Predicted effects of point mutations in a nanobody aimed at a rhodanese domain-containing protein

The target is a rhodanese domain-containing protein from unclassified Chloroflexota, and the binder is a nanobody; residues are numbered sequentially along each chain shown.

Target sequence: MSEEPFIELEPEEAATMLDEGRLTVIDVRQPYEYTSGHIEDATLVPIEGLYSFARSLAEQNLAKDAPIMFVCAVGQRSAAAAEVAAIAGFTSVYNLAGGMSNWTYTGLPVVRGN

Starting nanobody, the first parent sequence: QVQLVESGGGSVQAGGSLRLSCAASGYTSSLKWMGWFRQAPGKEREGVAALFAGSGSTYYADSVKGRFTVSLDNAKNTVYLQMNSLKPEDTALYYCAARDLLRGRALDPGKYSYWGQGTQVTVSA

In silico complex, binder last:
């Protein structure tokens, strides 16, 4: 039996944590996806390879106990990012369930541009 | 902390148009959502239109889609509701509202913390 090294968040759960100031958002999509619509204040860190992503994540200088949510279009790329983060020692790791597709379907807003 | 002042209400015949204004003052930079609500006599207050301040994305009640447009003038901190093709059932007291929370449905009046005093819209047949 394996336990996932991260917790799936439904969009409204994520919004609650953002309202409480308890969540850092890392968008792992490509720049064109991010600029077309992303969660307000999300940081873009594209995942193109797991090794390069681990380095890019380390460069963010986030505390290992900081609550971090990874986001992609439908939740698959960001689940891989979340696993990398957990292996790197982050202890409060989240994945947005269903990604930006589910976020917008739920009626939560996006911002555009950089 | 946030004050909202509506204007632009009045009487109009069916098919006509009105533009409501809501001037916001105070700590407006913390606001996530601004919206318009209405209450007809004997009815519950209902959401009409809302706007996410970060992107200008808009949300509408089904009963007003295609007829009403909500917009924001950031320079004036003023939210507008352009109401076209008005119907007698649009008659109501219209309220501007705002909130500083992301969560919850855009048109849920229970999620809004700041309210104006309301402006009357009356649409005659």
């Amino acid at each position: 039996m394996s336990e996932e090294p991260f917790i799936e968040l439904e969009p409204e759960e994520a919004a609650t944590m953002l309202d409480e100031g308890r969540l850092t958002v890392i968008d792992v999509r490509q720049p064109y996806e991010y600029t077309s619509g992303h969660i307000e204040d999300a940081t873009l860190v594209p995942i193109e390879g797991l090794y390069s992503f681990a380095r890019s994540l380390a460069e963010q200088n986030l505390a290992k106990d900081a609550p971090i949510m990874f986001v992609c279009a439908v939740g698959q790329r960001s689940a891989a990012a979340a696993e990398v983060a957990a292996i790197a020692g982050f202890t409060s790791v989240y994945n947005l369930a269903g990604g930006m597709s589910n976020w917008t379907y739920t009626g939560l807003p996006v911002v555009r541009g950089n | 902390q946030v004050q909202l002042v509506e204007s632009g209400g009045g009487s109009v015949q069916a098919g006509g148009s009105l533009r409501l204004s809501c001037a916001a003052s105070g700590y407006t930079s913390s606001l996530k959502w601004m919206g318009w609500f209405r209450q007809a006599p004997g009815k519950e207050r209902e959401g009409v239109a809302a706007l996410f301040a970060g992107s200008g994305s808009t949300y509408y009640a089904d009963s007003v889609k295609g007829r009403f447009t909500v917009s924001l003038d950031n320079a004036k901190n003023t939210v507008y509701l352009q109401m076209n093709s008005l119907k007698p059932e649009d008659t109501a007291l219209y309220y501007c509202a705002a909130r500083d929370l992301l969560r919850g449905r855009a048109l849920d009046p229970g999620k809004y913390s700041y309210w104006g005093q309301g402006t009357q819209v009356t649409v005659s047949a």

All structures and outcomes reported here are computed, with each modelled complex judged at its binding interface; none is measured.

The first mutant carries the swap G54F. G54 lies in CDR2 of the nanobody and, having no side chain, only grazes the target's loop residues E40 and V111. Mutant: G54F; predicted classification: affinity-reducing. The model finds no trustworthy placement for this variant, so F54 has no contacts that can be read. Phenylalanine brings bulk but no charge to a spot beside an acidic residue, which may be why it gains nothing there. The parent sequence stays as it was.

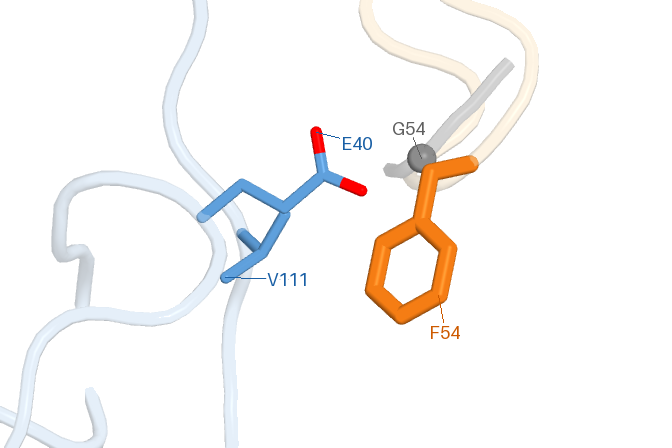
G54F near target residues E40 and V111, with the old side chain in gray, the new one in orange and the target's residues in blue. Only one of the repeated predictions is pictured each time, with dashes for its possible hydrogen bonds; some don't hold up in repeat predictions, and the text doesn't count them.

The next mutant, L101T, moves to CDR3. In the parent sequence, L101 rests against D19, a residue in one of the target's helices. In silico, L101T should lower affinity for the target. The modelled complex loses its definition, and no contact of T101 can be assigned with confidence. Threonine is smaller and more polar than leucine, so a likely reason is the loss of greasy surface at this position. G54 and L101 both remain in the parent.

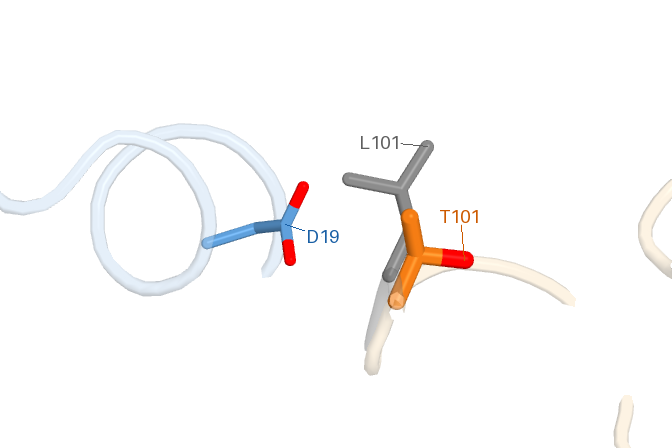
L101T beside target residue D19.

L102A changes the neighboring CDR3 residue. L102 sits among the target's A15, L18, W103 and P109, a largely nonpolar group, while its backbone hydrogen-bonds to D19. The L102A variant looks, by prediction, like a worse binder than the parent sequence. Its position on the target is uncertain, and the contacts of A102 cannot be listed. Alanine is nonpolar too, but much smaller, so it probably fills too little of the space leucine occupies. L102 is retained.

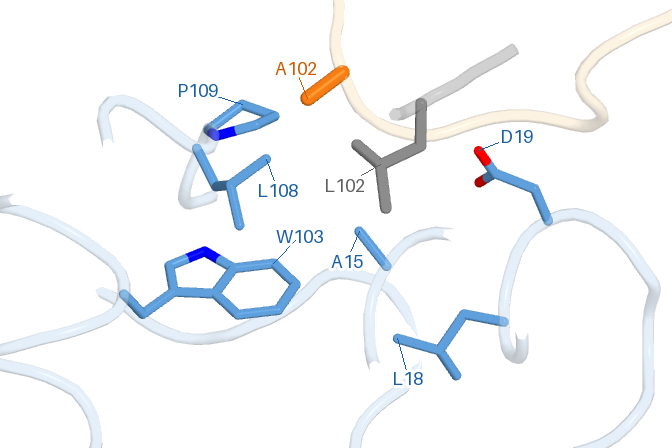
L102A among target residues A15, L18, D19, W103, L108 and P109.

L101N returns to the residue that lies against the target's D19. Asparagine is close to leucine in size but carries a polar amide in place of a hydrocarbon side chain. The predicted affinity conferred by L101N trails that of the parent sequence. Again the prediction does not settle on a reliable complex. Because asparagine is not much smaller than leucine, lost hydrophobic character seems a better explanation than lost size alone. The parent sequence keeps L101.

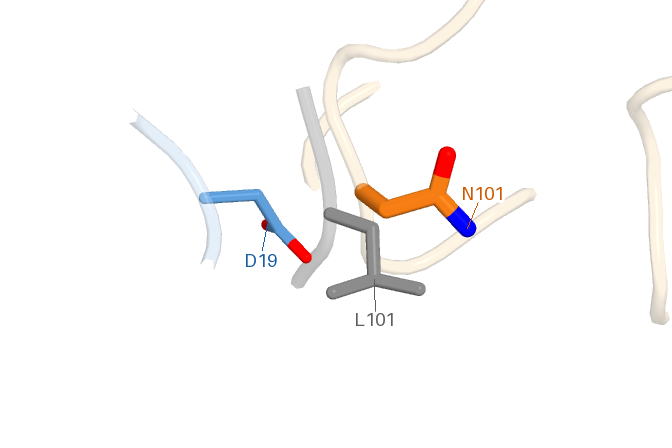
L101N beside target residue D19.

L102W puts the largest natural side chain where L102 meets A15, L18, W103 and P109 of the target and holds D19 through its backbone. Our calculations indicate that L102W disfavors complex formation with the target, relative to the parent sequence. W102 has no dependable set of contacts, since the placement of the whole variant is in doubt. Tryptophan is nonpolar enough for these neighbors, so its size is the likelier problem. L102 stays.

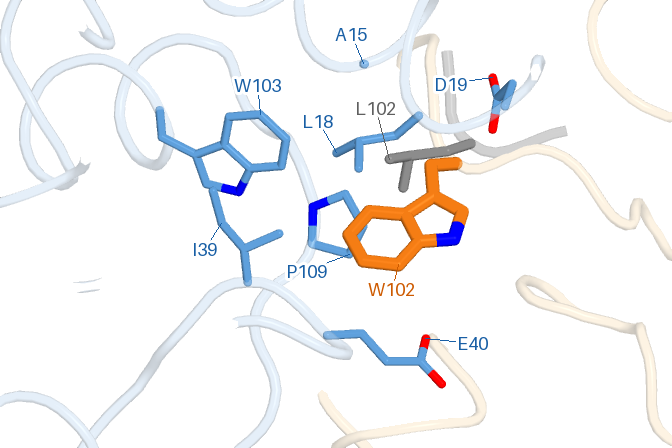
L102W with target residues A15, L18, D19, I39, E40, W103 and P109.

L102F is a milder enlargement at the same position, with one aromatic ring replacing leucine's branched chain against A15, L18, W103 and P109. The backbone bond to the target's D19 is again part of what the parent has to lose. Mutant: L102F; predicted classification: affinity-reducing. The model offers no well-defined complex from which to read F102's contacts. Phenylalanine is hydrophobic, so the result hints that this site is selective for side-chain size and shape as well as for greasiness. The parent sequence is unchanged.

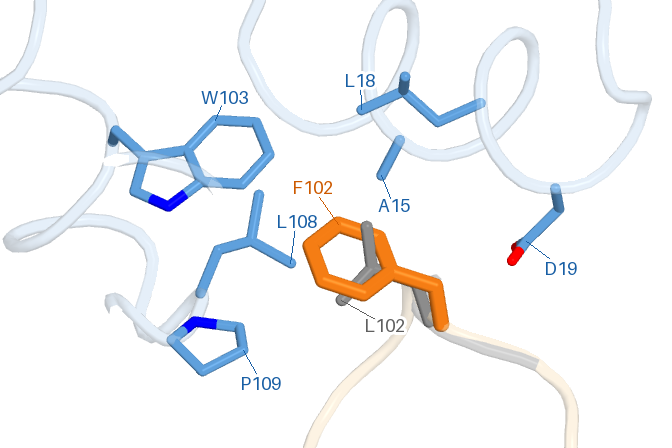
L102F, laid onto the earlier design's pose, with target residues A15, L18, D19, W103, L108 and P109.

R103G removes a whole side chain from CDR3. In the parent sequence, R103 lies against the target's A15, T16 and D19, forms a salt bridge with D19, and also hydrogen-bonds to D19 through its backbone. In silico, R103G should lower affinity for the target. Where the variant would sit is unclear, so it cannot be said whether the backbone bond survives. What is certain is that glycine cannot supply a positive charge to D19, and that loss probably matters. R103 is kept.

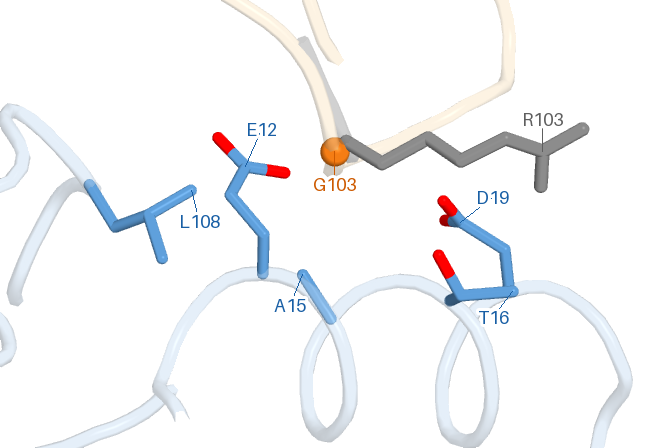
R103G near target residues E12, A15, T16, D19 and L108.

L101G strips the side chain from the CDR3 residue that rests against the target's D19. The L101G variant looks, by prediction, like a worse binder than the parent sequence. No firm complex emerges, and G101 has no contact that can be trusted. Glycine has no side chain with which to cover D19, which agrees with the idea that position 101 needs hydrophobic bulk. Leucine remains in the parent.

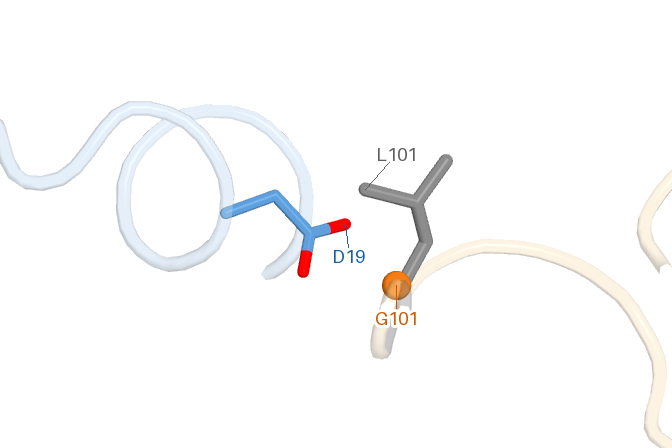
L101G, laid onto the earlier design's pose, beside target residue D19.

S55R exchanges a small CDR2 residue for a long, charged one. The side chain of S55 hydrogen-bonds to the backbone of the target's V110, and the residue also lies against V111; both belong to a loop. The predicted affinity conferred by S55R trails that of the parent sequence. The model cannot place the variant reliably, so any new partner for R55 is unknown. Arginine is far larger than serine, and it may not fit where a compact polar residue does. S55 is carried on.

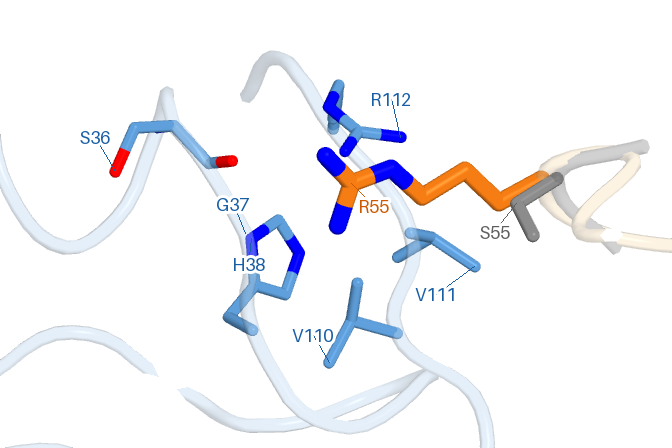
S55R, laid onto the earlier design's pose, with target residues S36, G37, H38, V110, V111 and R112.

L102P tests a compact, rigid, nonpolar residue where L102 touches the target's A15, L18, W103 and P109 and its backbone bonds to D19. Our calculations indicate that L102P disfavors complex formation with the target, relative to the parent sequence. The predicted arrangement is too uncertain to show what P102 contacts. Proline is smaller than leucine and its ring stiffens the chain, so either lost contact or a disturbed CDR3 could be responsible. The parent sequence retains L102.

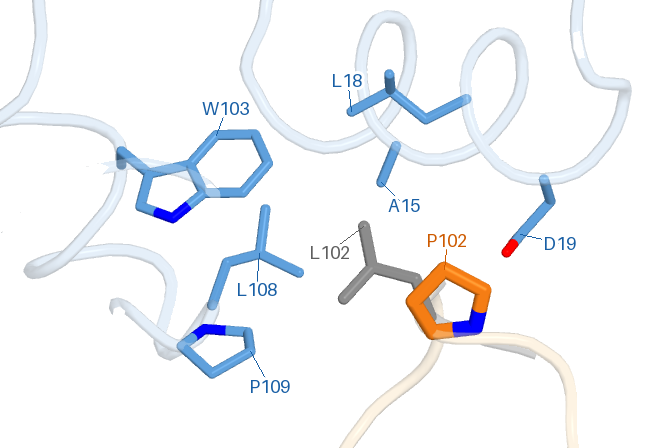
L102P, laid onto the earlier design's pose, with target residues A15, L18, D19, W103, L108 and P109.

R103Y keeps a large side chain at position 103 but makes it aromatic and uncharged. The arginine it replaces reaches the target's A15, T16 and D19, with a salt bridge and a backbone hydrogen bond to D19. Mutant: R103Y; predicted classification: affinity-reducing. The complex is not modelled with confidence, and Y103's contacts stay unknown. Tyrosine has size but no positive charge, so bulk alone does not appear to replace arginine's pairing with D19. R103 stays in place.

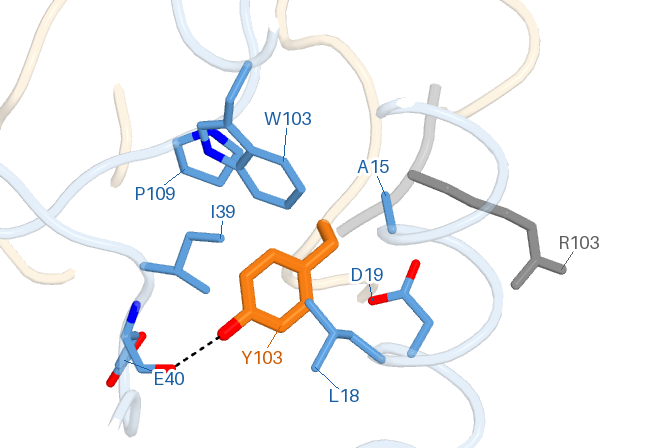
R103Y with target residues A15, L18, D19, I39, E40, W103 and P109.

S57Q lengthens a polar side chain in CDR2. In the parent sequence, S57 makes only slight contact with the target's V110 and R112. In silico, S57Q should raise affinity for the target, and by a large margin. The side chain of Q57 now hydrogen-bonds to the backbone of V110. Glutamine is longer than serine and ends in an amide, so it probably reaches a partner that serine does not. S57Q is carried forward into the parent sequence.

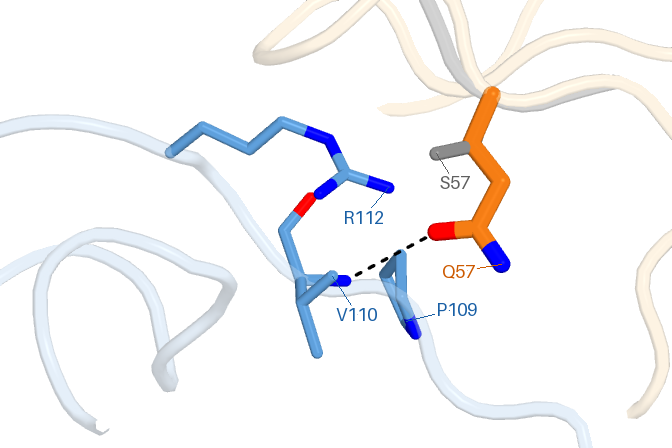
S57Q with target residues P109, V110 and R112.

G54R revisits the CDR2 glycine that only brushes the target's E40 and V111, this time with a long, positively charged side chain. The G54R variant looks, by prediction, like a better binder than the parent sequence. R54 lies against E40 and V111 and forms salt bridges with E40 and D41. Opposite charges are the likely reason: arginine answers two acidic residues, which phenylalanine at this position could not do. The parent sequence now carries G54R/S57Q.

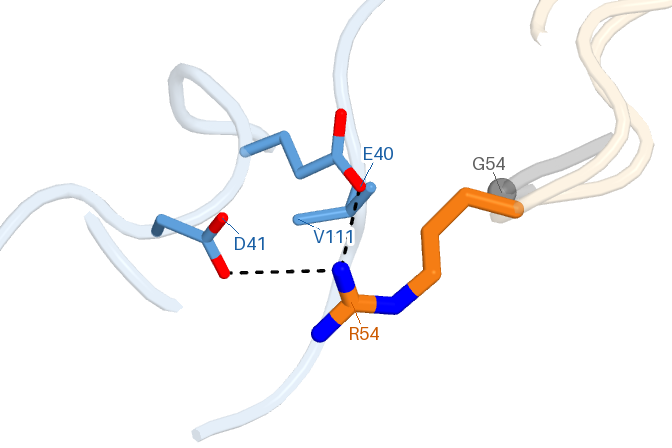
G54R with target residues E40, D41 and V111.

K32S replaces a positively charged CDR1 residue with a small neutral one. K32 forms a salt bridge with the target's E40, the same acidic residue that R54 engages. The predicted affinity conferred by K32S trails that of the parent sequence by a wide margin. S32 has no lasting contact with the target, and the damage extends into CDR2: F52 no longer touches E40, while R54 loses its salt bridge with D41 and its contact with V111. The missing charge at position 32 probably lies behind much of this. K32 is retained.

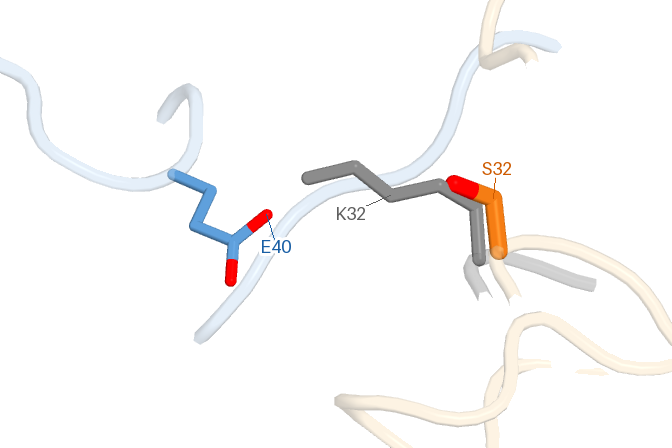
K32S near target residue E40.

L102Y places a ring with a hydroxyl group at the CDR3 position that contacts A15, L18, W103 and P109 of the target, with the backbone bonded to D19. The parent sequence here is the one with G54R/S57Q. Our calculations indicate that L102Y strongly disfavors complex formation with the target. No reliable placement results, so Y102's contacts cannot be described. Tyrosine is larger and more polar than leucine, and either difference could count against it in mostly nonpolar surroundings. L102 remains.

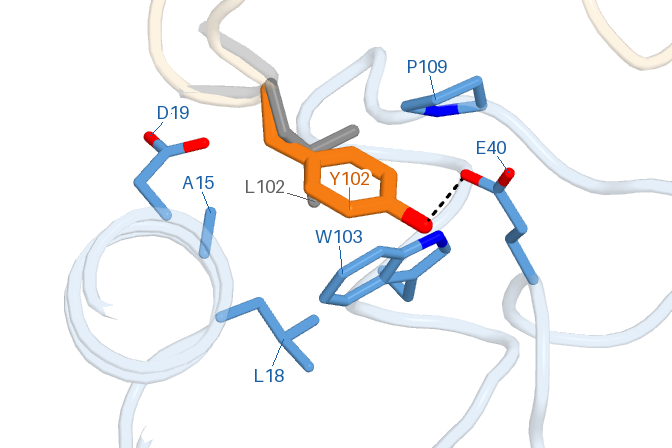
L102Y with target residues A15, L18, D19, E40, W103 and P109.

W33F trades one aromatic residue for a smaller one in CDR1. W33 lies against P109, in the same target loop that holds V110 and V111. Mutant: W33F; predicted classification: affinity-enhancing. F33 keeps the contact with P109, and Q57 in CDR2 now touches P109 as well. The smaller ring may leave room for glutamine while preserving the aromatic contact with proline. The swap is carried forward, so the parent sequence now holds W33F/G54R/S57Q.

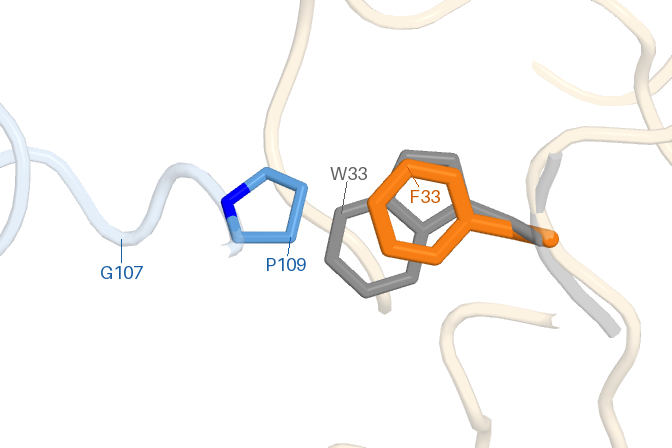
W33F with target residues G107 and P109.

F52M replaces an aromatic CDR2 residue with a flexible hydrophobic one. F52 rests against the target's P109, the proline also met by F33, Q57 and L102. In silico, F52M should lower affinity for the target markedly. The model gives no dependable complex, leaving M52 without contacts to report. Methionine is nonpolar but has no ring, so the flat aromatic surface against proline is probably what is missed. F52 stays in the parent.

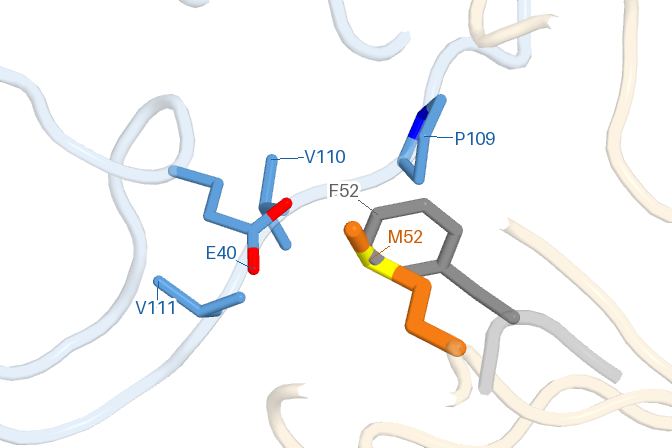
F52M with target residues E40, P109, V110 and V111.

Y59V removes both the ring and the hydroxyl group from a CDR2 residue. In the current parent sequence, the side chain of Y59 hydrogen-bonds to the backbone of the target's G107. The Y59V variant looks, by prediction, like a worse binder than the parent sequence. V59 keeps no lasting contact with the target. Valine's side chain cannot form hydrogen bonds, so the lost link to G107 is the likeliest cause. Y59 is kept.

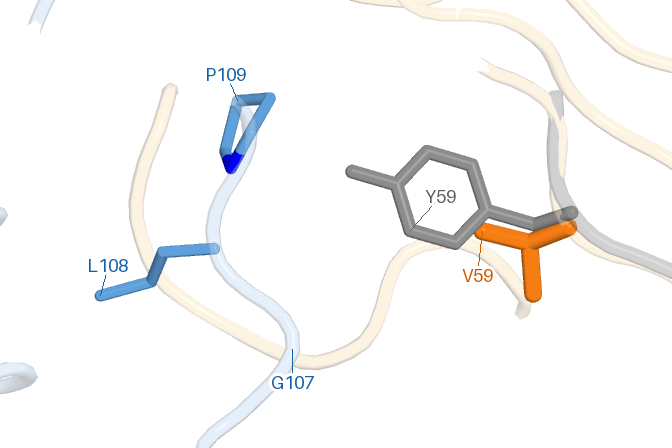
Y59V with target residues G107, L108 and P109.

L102Y is modelled again, now in the parent sequence that also has F33. L102 still touches the target's A15, L18, W103 and P109, with its backbone bonded to D19. The predicted affinity conferred by L102Y trails that of the parent sequence by a wide margin. This time the contacts can be read. Y102 keeps A15, L18, P109 and the backbone bond to D19, and gains a contact and a hydrogen bond with E40. It no longer touches W103, however, and Q57 loses P109. The added polar bond apparently does not make up for these losses. The parent sequence stands.

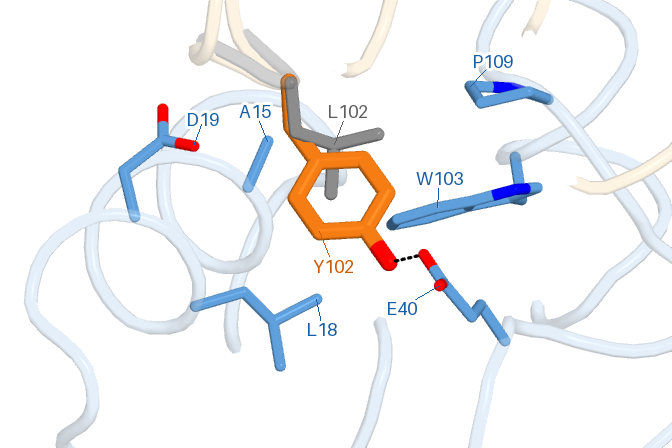
L102Y in the later parent sequence, with target residues A15, L18, D19, E40, W103 and P109.

The best design overall is therefore the parent sequence with W33F/G54R/S57Q, which is predicted to be far better than the starting nanobody and has a confidently modelled interface.

Final design: QVQLVESGGGSVQAGGSLRLSCAASGYTSSLKFMGWFRQAPGKEREGVAALFARSGQTYYADSVKGRFTVSLDNAKNTVYLQMNSLKPEDTALYYCAARDLLRGRALDPGKYSYWGQGTQVTVSA

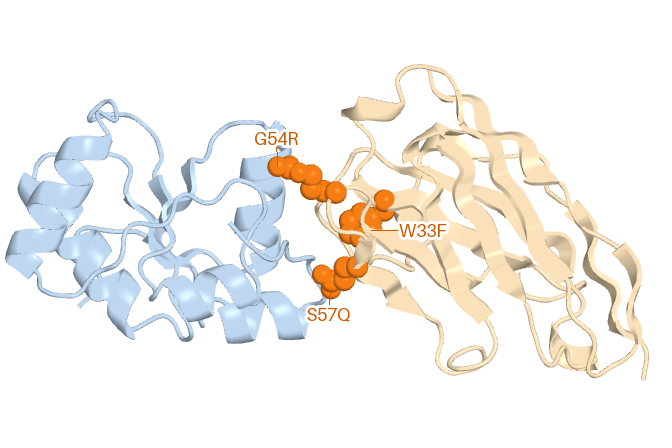
The whole final complex, with the target in pale blue, the binder in pale orange and the side chains that differ from the start as orange spheres.

The predictions favor a binder that meets this target with three kinds of chemistry. The first is positive charge. K32 and R54 face the acidic loop residues E40 and D41, and R103 pairs with D19. Neutral replacements at 32 and 103 are predicted to weaken binding, as is phenylalanine at 54, although that swap was modelled before S57Q was present.

The second is well-fitted hydrophobic contact. Position 102 wants leucine among A15, L18, W103 and P109: alanine and proline are smaller, phenylalanine, tyrosine and tryptophan are larger, and all are predicted to be worse. Position 101 also favors leucine over threonine, asparagine or glycine. Aromatic residues suit P109 at positions 33 and 52, with phenylalanine preferred to tryptophan at 33 and to methionine at 52.

The third is polar side chains that reach the backbone of the target's loop from G107 to V111. Q57 and S55 bond to V110, and Y59 bonds to G107. Here length must match position: glutamine improves on serine at 57, whereas a bulky arginine at 55 is predicted to hurt.

What to avoid follows from this: removing positive charge near E40 or D19, resizing the side chain at 102, making 101 small or polar, and giving up the hydrogen bond at 59. Several of these lessons rest on a single substitution, and many of the unfavorable variants have no reliable modelled complex, so their causes remain inferences.